Target, a DUF177 domain-containing protein from unclassified Candidatus Peregrinibacteria: MIKIAQIYRAANGTQEAFELTFSAAELSVPEIQGPAVVRGNFLRVQEGIMMLIQEIKASQISSCSRCAKKLKIPLVFKPSEWLFYEEAPVEGDDENEHLKMDTHRLELDPLEPVRQDLILNLALSPHCKKPCQKYEEAKPGDEGVKALSGLKDIIK

Starting minibinder, 63 residues: SPEEVLRWIEEEMEALARKIERLRKGEPSPESIEEIIESISKIEAYARMYPKVHRRLFGHDPQ

Predicted starting complex, target first:
């Protein structure tokens, strides 16, 4: 829970930078065994408060998909936005997750948005940076080249 | 103001330019290519965020 009295009372369009740290125990995401540092802005809108997440700094603990060695790799995060409603939304917003602020205590709980972003951004098949010596028979792939093919249209 | 999202795009474009320059000066690697892909993914995310922020502030989509 964090206090929002200042941004809650502010005019629409007001933004307030935040930086929050979550322990691994709070997050309860098995691959995240260290703290997550989250930064971005809260934005006052008519319906409530938007949480615009610019960055999550965290490390993913996983086994290499090729050799099973334990890896610690940085999280690759995609910026996101979440809306905390002041009042329960009408039926048309059921698909957008019904986050709600506590207007009595003037608080909101950013934990679930952060947990969801961590889960959504976990690498599914992480691997060692260099070819694994024990499993050198793994075929050299052009997966990087395929990603670069899509990139060519953007760079030009 | 949605201006902050545009500023985040500008910051990431500068970071992307630096990553491309490092790739040009060094030996290409899967890791350096992944860093470029990450920056582009962030720029895309901000670009998608911008109209959502605009609509919440002004009640209509950008033109």
């Amino acid at each position: 829970m964090i206090k929002i009295a200042q941004i809650y009372r502010a005019a629409n369009g007001t933004q307030e930078a935040f930086e929050l740290t979550f322990s691994a125990a709070e997050l309860s995401v098995p691959e995240i065994q260290g703290p997550a540092v989250v930064r971005g802005n809260f934005l006052r809108v008519q319906e409530g408060i938007m949480m615009l997440i610019q960055e999550i700094k965290a490390s993913q603990i996983s086994s290499c998909s090729r050799c099973a060695k334990k890896l610690k790799i940085p999280l690759v995060f995609k910026p996101s936005e979440w809306l905390f409603y002041e009042e329960a939304p009408v039926e048309g917003d059921d698909e957008n997750e019904h986050l709600k602020m506590d207007t009595h205590r003037l608080e909101l709980d950013p934990l679930e948005p952060v947990r969801q972003d961590l889960i959504l951004n976990l690498a599914l098949s992480p691997h060692c940076k260099k070819p694994c010596q024990k499993y050198e028979e793994a075929k050299p792939g052009d997966e990087g080249v395929k990603a670069l093919s899509g990139l060519k249209d953007i760079i030009k | 103001s949605p201006e902050e999202v545009l500023r985040w795009i500008e910051e990431e474009m500068e970071a992307l330019a630096r990553k491309i320059e490092r790739l040009r000066k060094g030996e290409p690697s899967p890791e350096s290519i992944e860093e470029i892909i990450e920056s582009i993914s962030k720029i895309e995310a901000y670009a998608r965020m911008y109209p959502k922020v605009h609509r919440r502030l002004f009640g209509h989509d950008p033109q």

The site was a set of target strands and loops with a hydrophobic patch (L43, V45, M50, L52, L83) flanked by polar Q15, Q54, E47 and E81. The binder's first helix laid W8 against target N41, L52 and Q54, while its second ran past target V76 and P79 to the patch. All structures and outcomes here were computed, with binding effects predicted by evaluating modelled interfaces rather than measured.

The first candidate combined W8Y, E11A and I40L and ranked about level with the starting design, which remained the baseline. The smaller ring of Y8 gave up target N41 and L52 but hydrogen-bonded to Q54, perhaps offsetting the loss. Binder positions 11 and 40 contributed little contact either way, and the pose shifted.

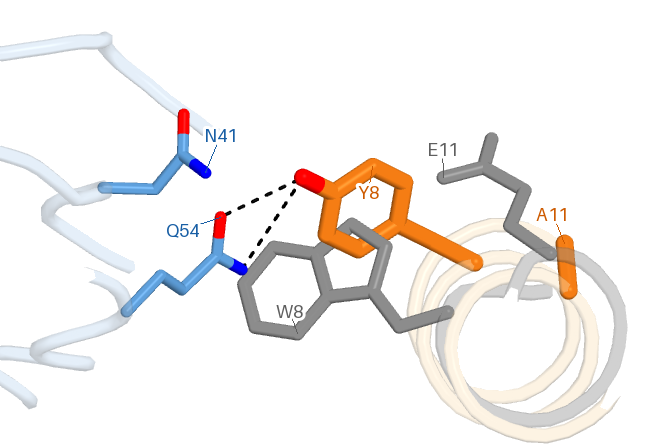
W8Y and E11A near target N41 and Q54, with the old binder overlaid on the new pose, old side chains gray, new ones orange and target residues blue. Dashes in these pictures mark polar contacts in a single prediction; some don't hold up in repeat predictions, and the text doesn't count them.

S1G, E12N and R56Y together ranked better and became the baseline. Binder R56 had formed a salt bridge with target E47; Y56 packed against it instead and kept V45, M50 and L83, a largely nonpolar surface that plausibly suits a ring. Binder N12 gained a hydrogen bond to target Q54, while G1 lost the backbone hydrogen bonds S1 had made. The pose moved too, so no single change can take the credit.

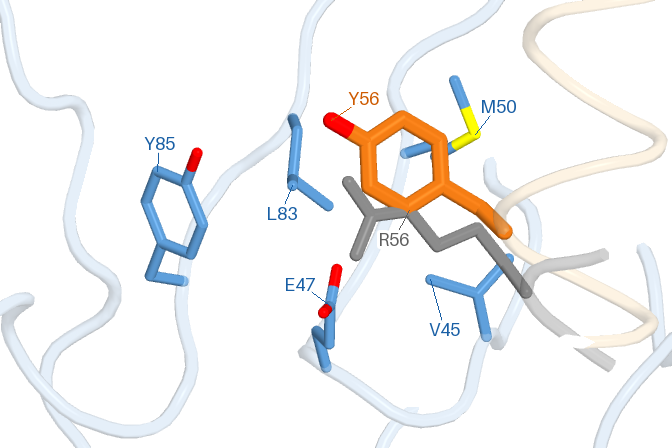
R56Y beside target V45, E47, M50, L83 and Y85.

The combination of V5Q, I37D and V53Y was predicted to be severely damaging, and no reliable complex emerged. In the baseline, binder V5 lay against target G13, Q15 and L43, I37 against G144, and V53 against M50. Polarity at the first two or bulk at the third could have disrupted that packing.

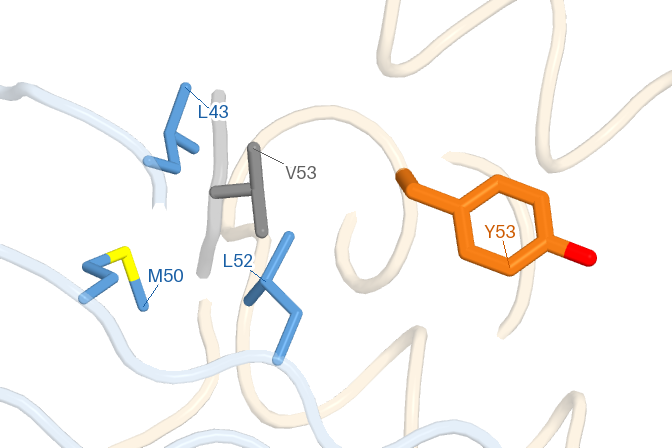
V53Y near target L43, M50 and L52, overlaid on the baseline pose.

A candidate carrying R24G, E38K, V53A and L57F also ranked far worse, with its placement uncertain. Alanine would shorten the binder's reach toward target M50, and phenylalanine might crowd L43 and V45, where binder L57 had rested. Glycine could also have loosened the first helix.

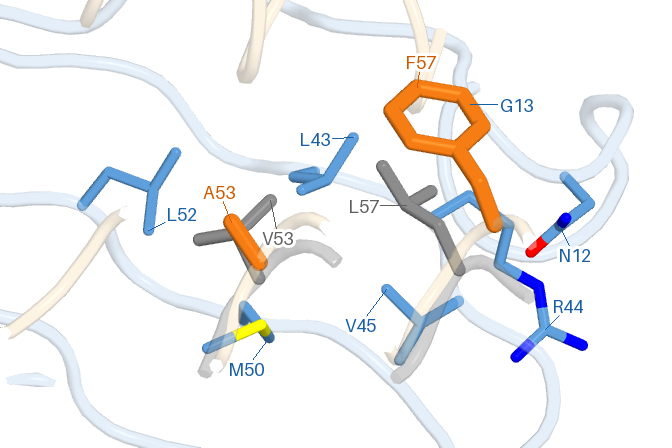
L57F and V53A on the baseline pose, near target L43, V45, M50 and L52.

With R24P, I40L and Y46H, the design ranked much worse and could not be placed with confidence. Binder Y46 had packed against target P79 and hydrogen-bonded to Q54, and histidine offers a smaller, more polar ring. Proline in a helix is another suspect, whereas I40L had appeared earlier without evident harm.

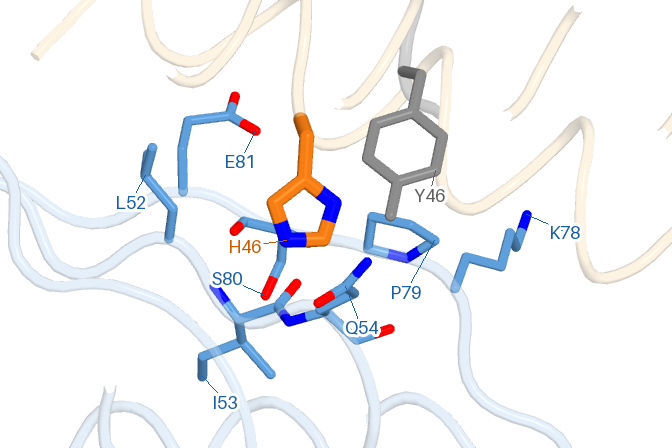
Y46H near target Q54 and P79, overlaid on the baseline pose.

I20V, R24Q and E38Y were predicted to be tolerated, leaving the baseline in place. Binder Y38 met target V76 just as the glutamate had. Q24 no longer touched target L148 but removed a positive charge near K152, and V20 lost a faint contact with L151, suggesting that these outlying contacts mattered little.

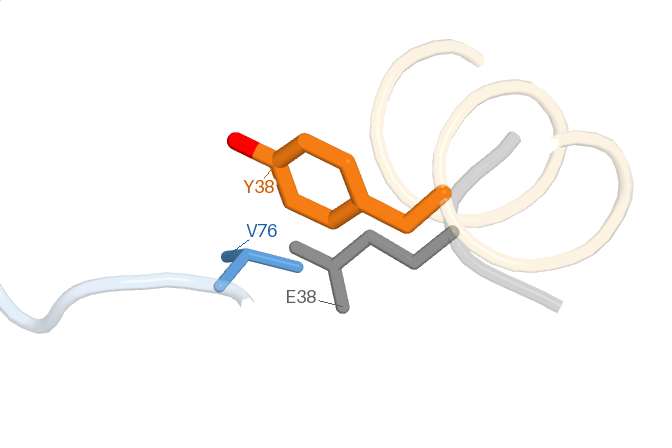
E38Y beside target V76.

R24I, A45V and Y56R came next and ranked far worse. Restoring binder R56 recovered the salt bridge to target E47, but that did not rescue the design. Binder V45 still touched target K78 and P79, though a branched side chain may fit poorly there and is less comfortable in a helix. Elsewhere, binder K52 lost its packing against target E81, and L57 against target V45.

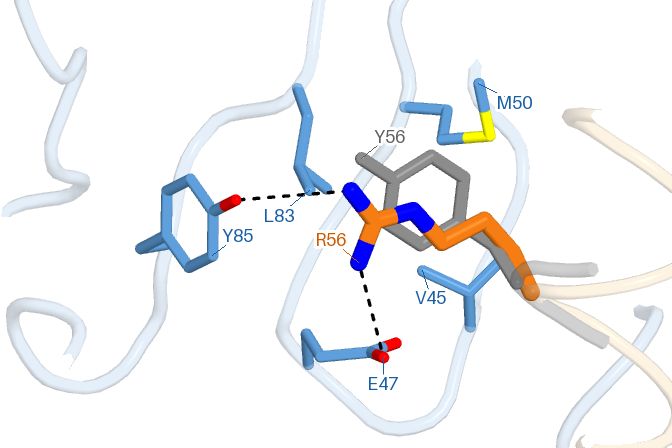
Y56R beside target V45, E47, M50, L83 and Y85.

Changing V5F, N12Y and Y46V together was predicted to be highly damaging and left the binding mode unresolved. Binder N12 and Y46 had both hydrogen-bonded to target Q54, and both were replaced at once. Valine would also cover less of target P79, while phenylalanine may have been too large beside Q15.

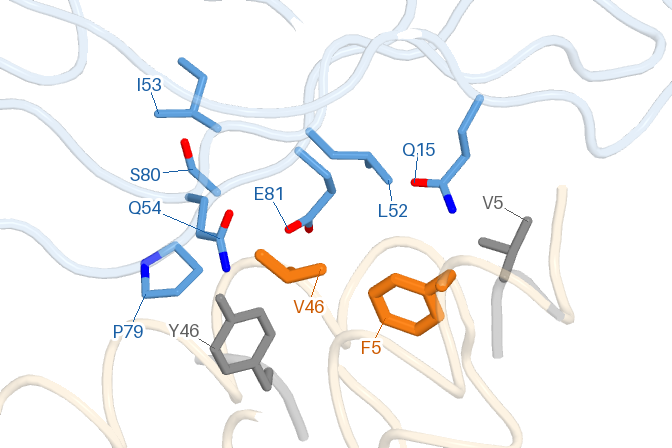
V5F and Y46V on the baseline pose, near target Q15, Q54 and P79.

The candidate with I33M, E38G, I40V and V53A ranked worse. Binder A53 only grazed target M50, and positions 33, 38 and 40 lost their contacts with target G141, V76, and A147 and L151, respectively. The pose shifted and binder Y56 and L57 made new backbone hydrogen bonds to target Q46, apparently too little to compensate.

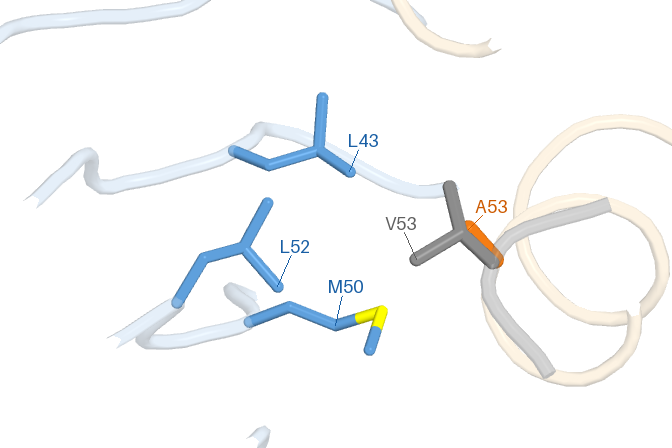
V53A beside target L43, M50 and L52.

I40W, I43A and M49T ranked far below the baseline, without a convincing complex. Binder M49 had stretched across target P79, S80 and E81, a span that short, polar threonine is unlikely to cover. Binder I43 had no lasting target contact, so any harm from shrinking it may have involved the binder's own core, as might the bulk of W40.

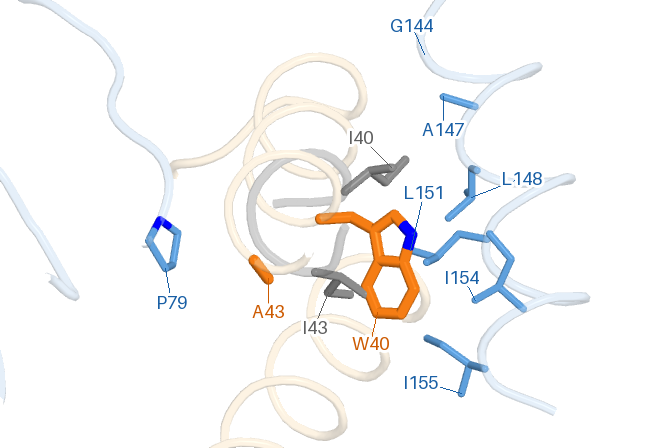
I40W and I43A on the baseline pose, with target P79, A147, L148 and L151.

The set V5A, I37V, I40W and L57F was likewise predicted to be very damaging, and the binder found no dependable position. Alanine would withdraw much of binder V5's surface from target Q15 and L43. I40W and L57F had each accompanied a large drop before, but neither was tested alone.

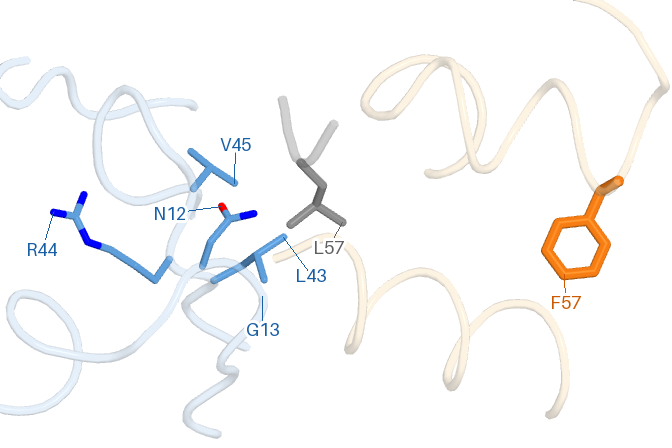
L57F near target G13, L43 and V45, overlaid on the baseline pose.

S39A, S41G, A45G and Y46F were predicted to be advantageous and were carried forward as the baseline. Binder F46 gave up the hydrogen bond to target Q54 but stayed on P79, whose ring suits an aromatic partner. G41 and G45 only brushed target K78 and P79, respectively, and A39 made no contact. Meanwhile binder E44 formed a salt bridge with target K78, and M49 and V53 reached L52, so trimming this face may have let the helix settle more snugly.

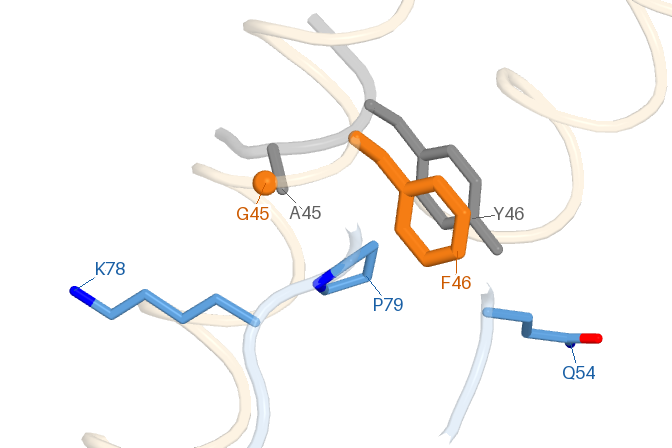
Y46F and A45G beside target Q54, K78 and P79.

Against this baseline, I33F, I37F, F46Y and M49F ranked worse. Binder Y46 regained its hydrogen bond to target Q54, but rigid F49 missed L52, which the flexible methionine had reached, and binder V53 lost L52 too. F33 and F37 made no stable contact. Poorer coverage of that leucine is a plausible cause.

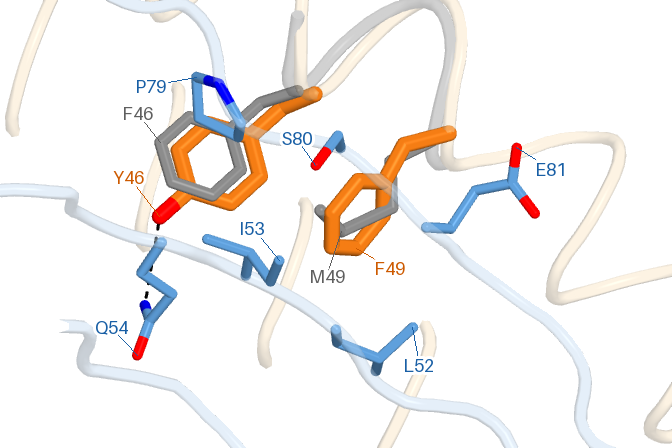
M49F and F46Y beside target L52, Q54, P79, S80 and E81.

E4S, N12K, R24M and G45W together ranked much worse. Binder W45 packed against target Q54, P79 and S80 and hydrogen-bonded to E81 and the P79 backbone. However, the pose shifted, binder F46 left target P79, and both the E44 salt bridge and the N12 hydrogen bond disappeared. The tryptophan seems to have made its contacts at its neighbours' expense.

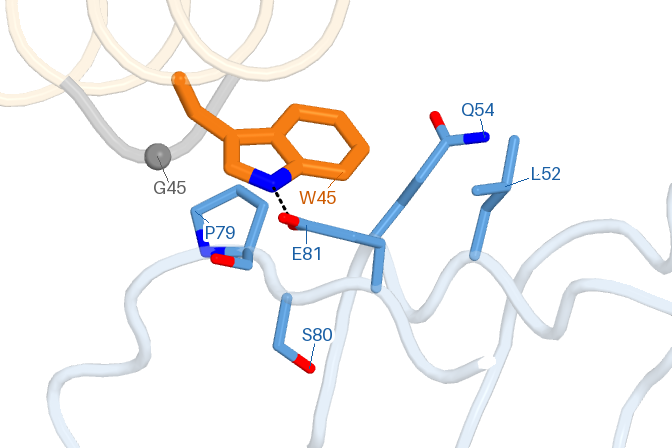
G45W beside target L52, Q54, P79, S80 and E81.

A17H, I33K, V53Y and Y56F were predicted to be strongly damaging, with no trustworthy arrangement of the chains. Binder positions 17 and 33 had been free of the target, whereas V53 sat against M50 and L52, where tyrosine may not fit. That leaves the effect of removing the binder Y56 hydroxyl unknown.

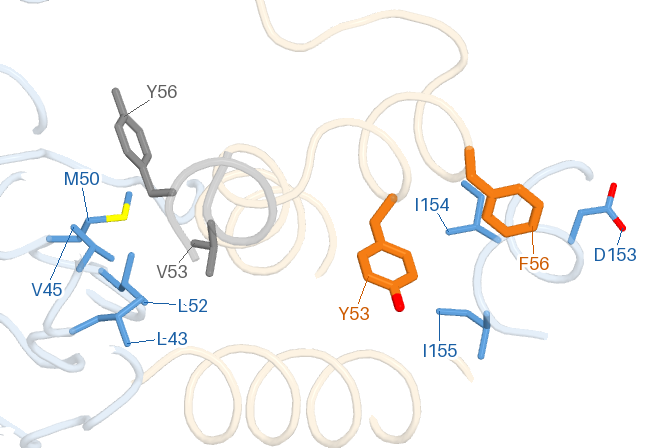
Y56F and V53Y on the baseline pose, near target L43, V45, M50 and L52.

The candidate with E3D, E4P and P51T ranked better and took over as the baseline. Binder D3 and T51 did not engage the target, and P4 only skimmed Q15, as E4 had. Binder V53 gained target L43, while the E44 salt bridge was lost. The contacts do not clearly explain the gain; proline may suit the start of the first helix better than a position within the second.

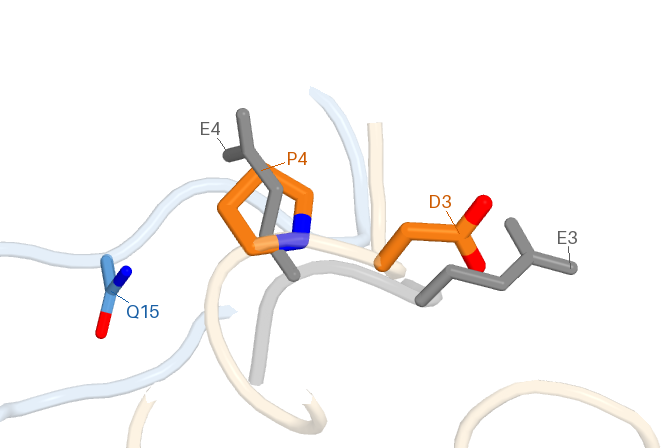
E4P and E3D near target Q15.

I33W, E38K, F46M and Y56L were predicted to be damaging. Binder L56 retained target V45, M50 and L83 but no longer reached E47. M46 and K38 kept their predecessors' partners, W33 found none, and binder E44 again paired with target K78. Losing the flat rings at 46 and 56 may have made the packing less complete.

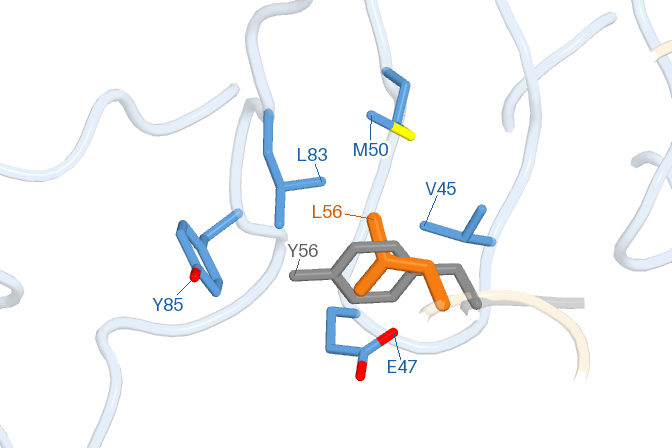
Y56L beside target V45, E47, M50, L83 and Y85.

Combining P30R, K42E, G45V and K52A ranked far worse and gave no well-defined complex. Alanine could not form binder K52's salt bridge with target E81. K42E reversed a charge beside target P79, and G45V added bulk where glycine had just skirted that loop. Any of these could have contributed.

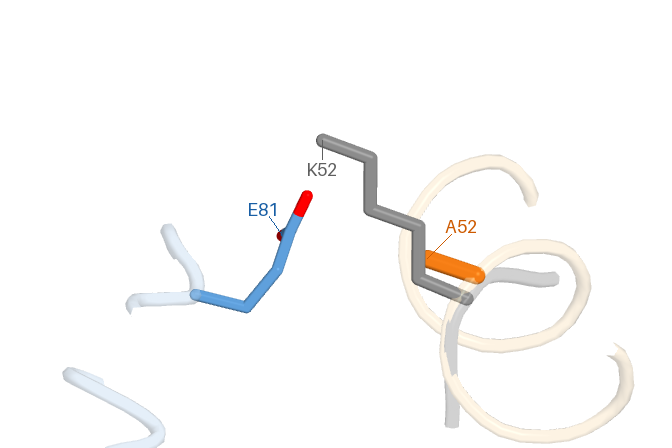
K52A beside target E81.

The best design overall ranked far better than the start and had a confidently predicted interface. It carried S1G, E3D, E4P, E12N, S39A, S41G, A45G, Y46F, P51T and R56Y.

Final sequence: GPDPVLRWIEENMEALARKIERLRKGEPSPESIEEIIEAIGKIEGFARMYTKVHRYLFGHDPQ

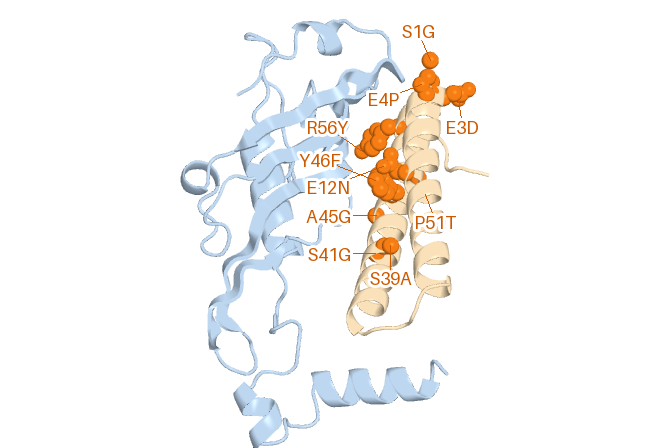
The final complex, with the target pale blue, the binder pale orange and side chains that differ from the start as orange spheres.

For this target, the predictions favor close nonpolar packing with a few polar contacts at its edge, although changes always came in groups and each preference is an inference. On the binder's second helix, they favor phenylalanine at 46 against target P79 and Q54, flexible methionine at 49 across L52, P79 and E81, valine at 53 among L43, M50 and L52, and tyrosine at 56 over V45, E47, M50 and L83. Binder K52 supplies a salt bridge to target E81, while K42 rests on P79 and either glutamate or tyrosine at 38 covers V76. On the first helix, they favor valine at 5 against target Q15 and L43, an aromatic at 8, and asparagine at 12 to hydrogen-bond with Q54.

The predictions argue against anything larger than alanine at binder position 45, against either enlarging or shrinking the valines at 5 and 53, and more tentatively against tryptophan at 40 or phenylalanine at 57. Added salt bridges and hydrogen bonds did not by themselves bring a better ranking, so the computed preference is to keep the packing over target L43, M50, L52 and P79 intact.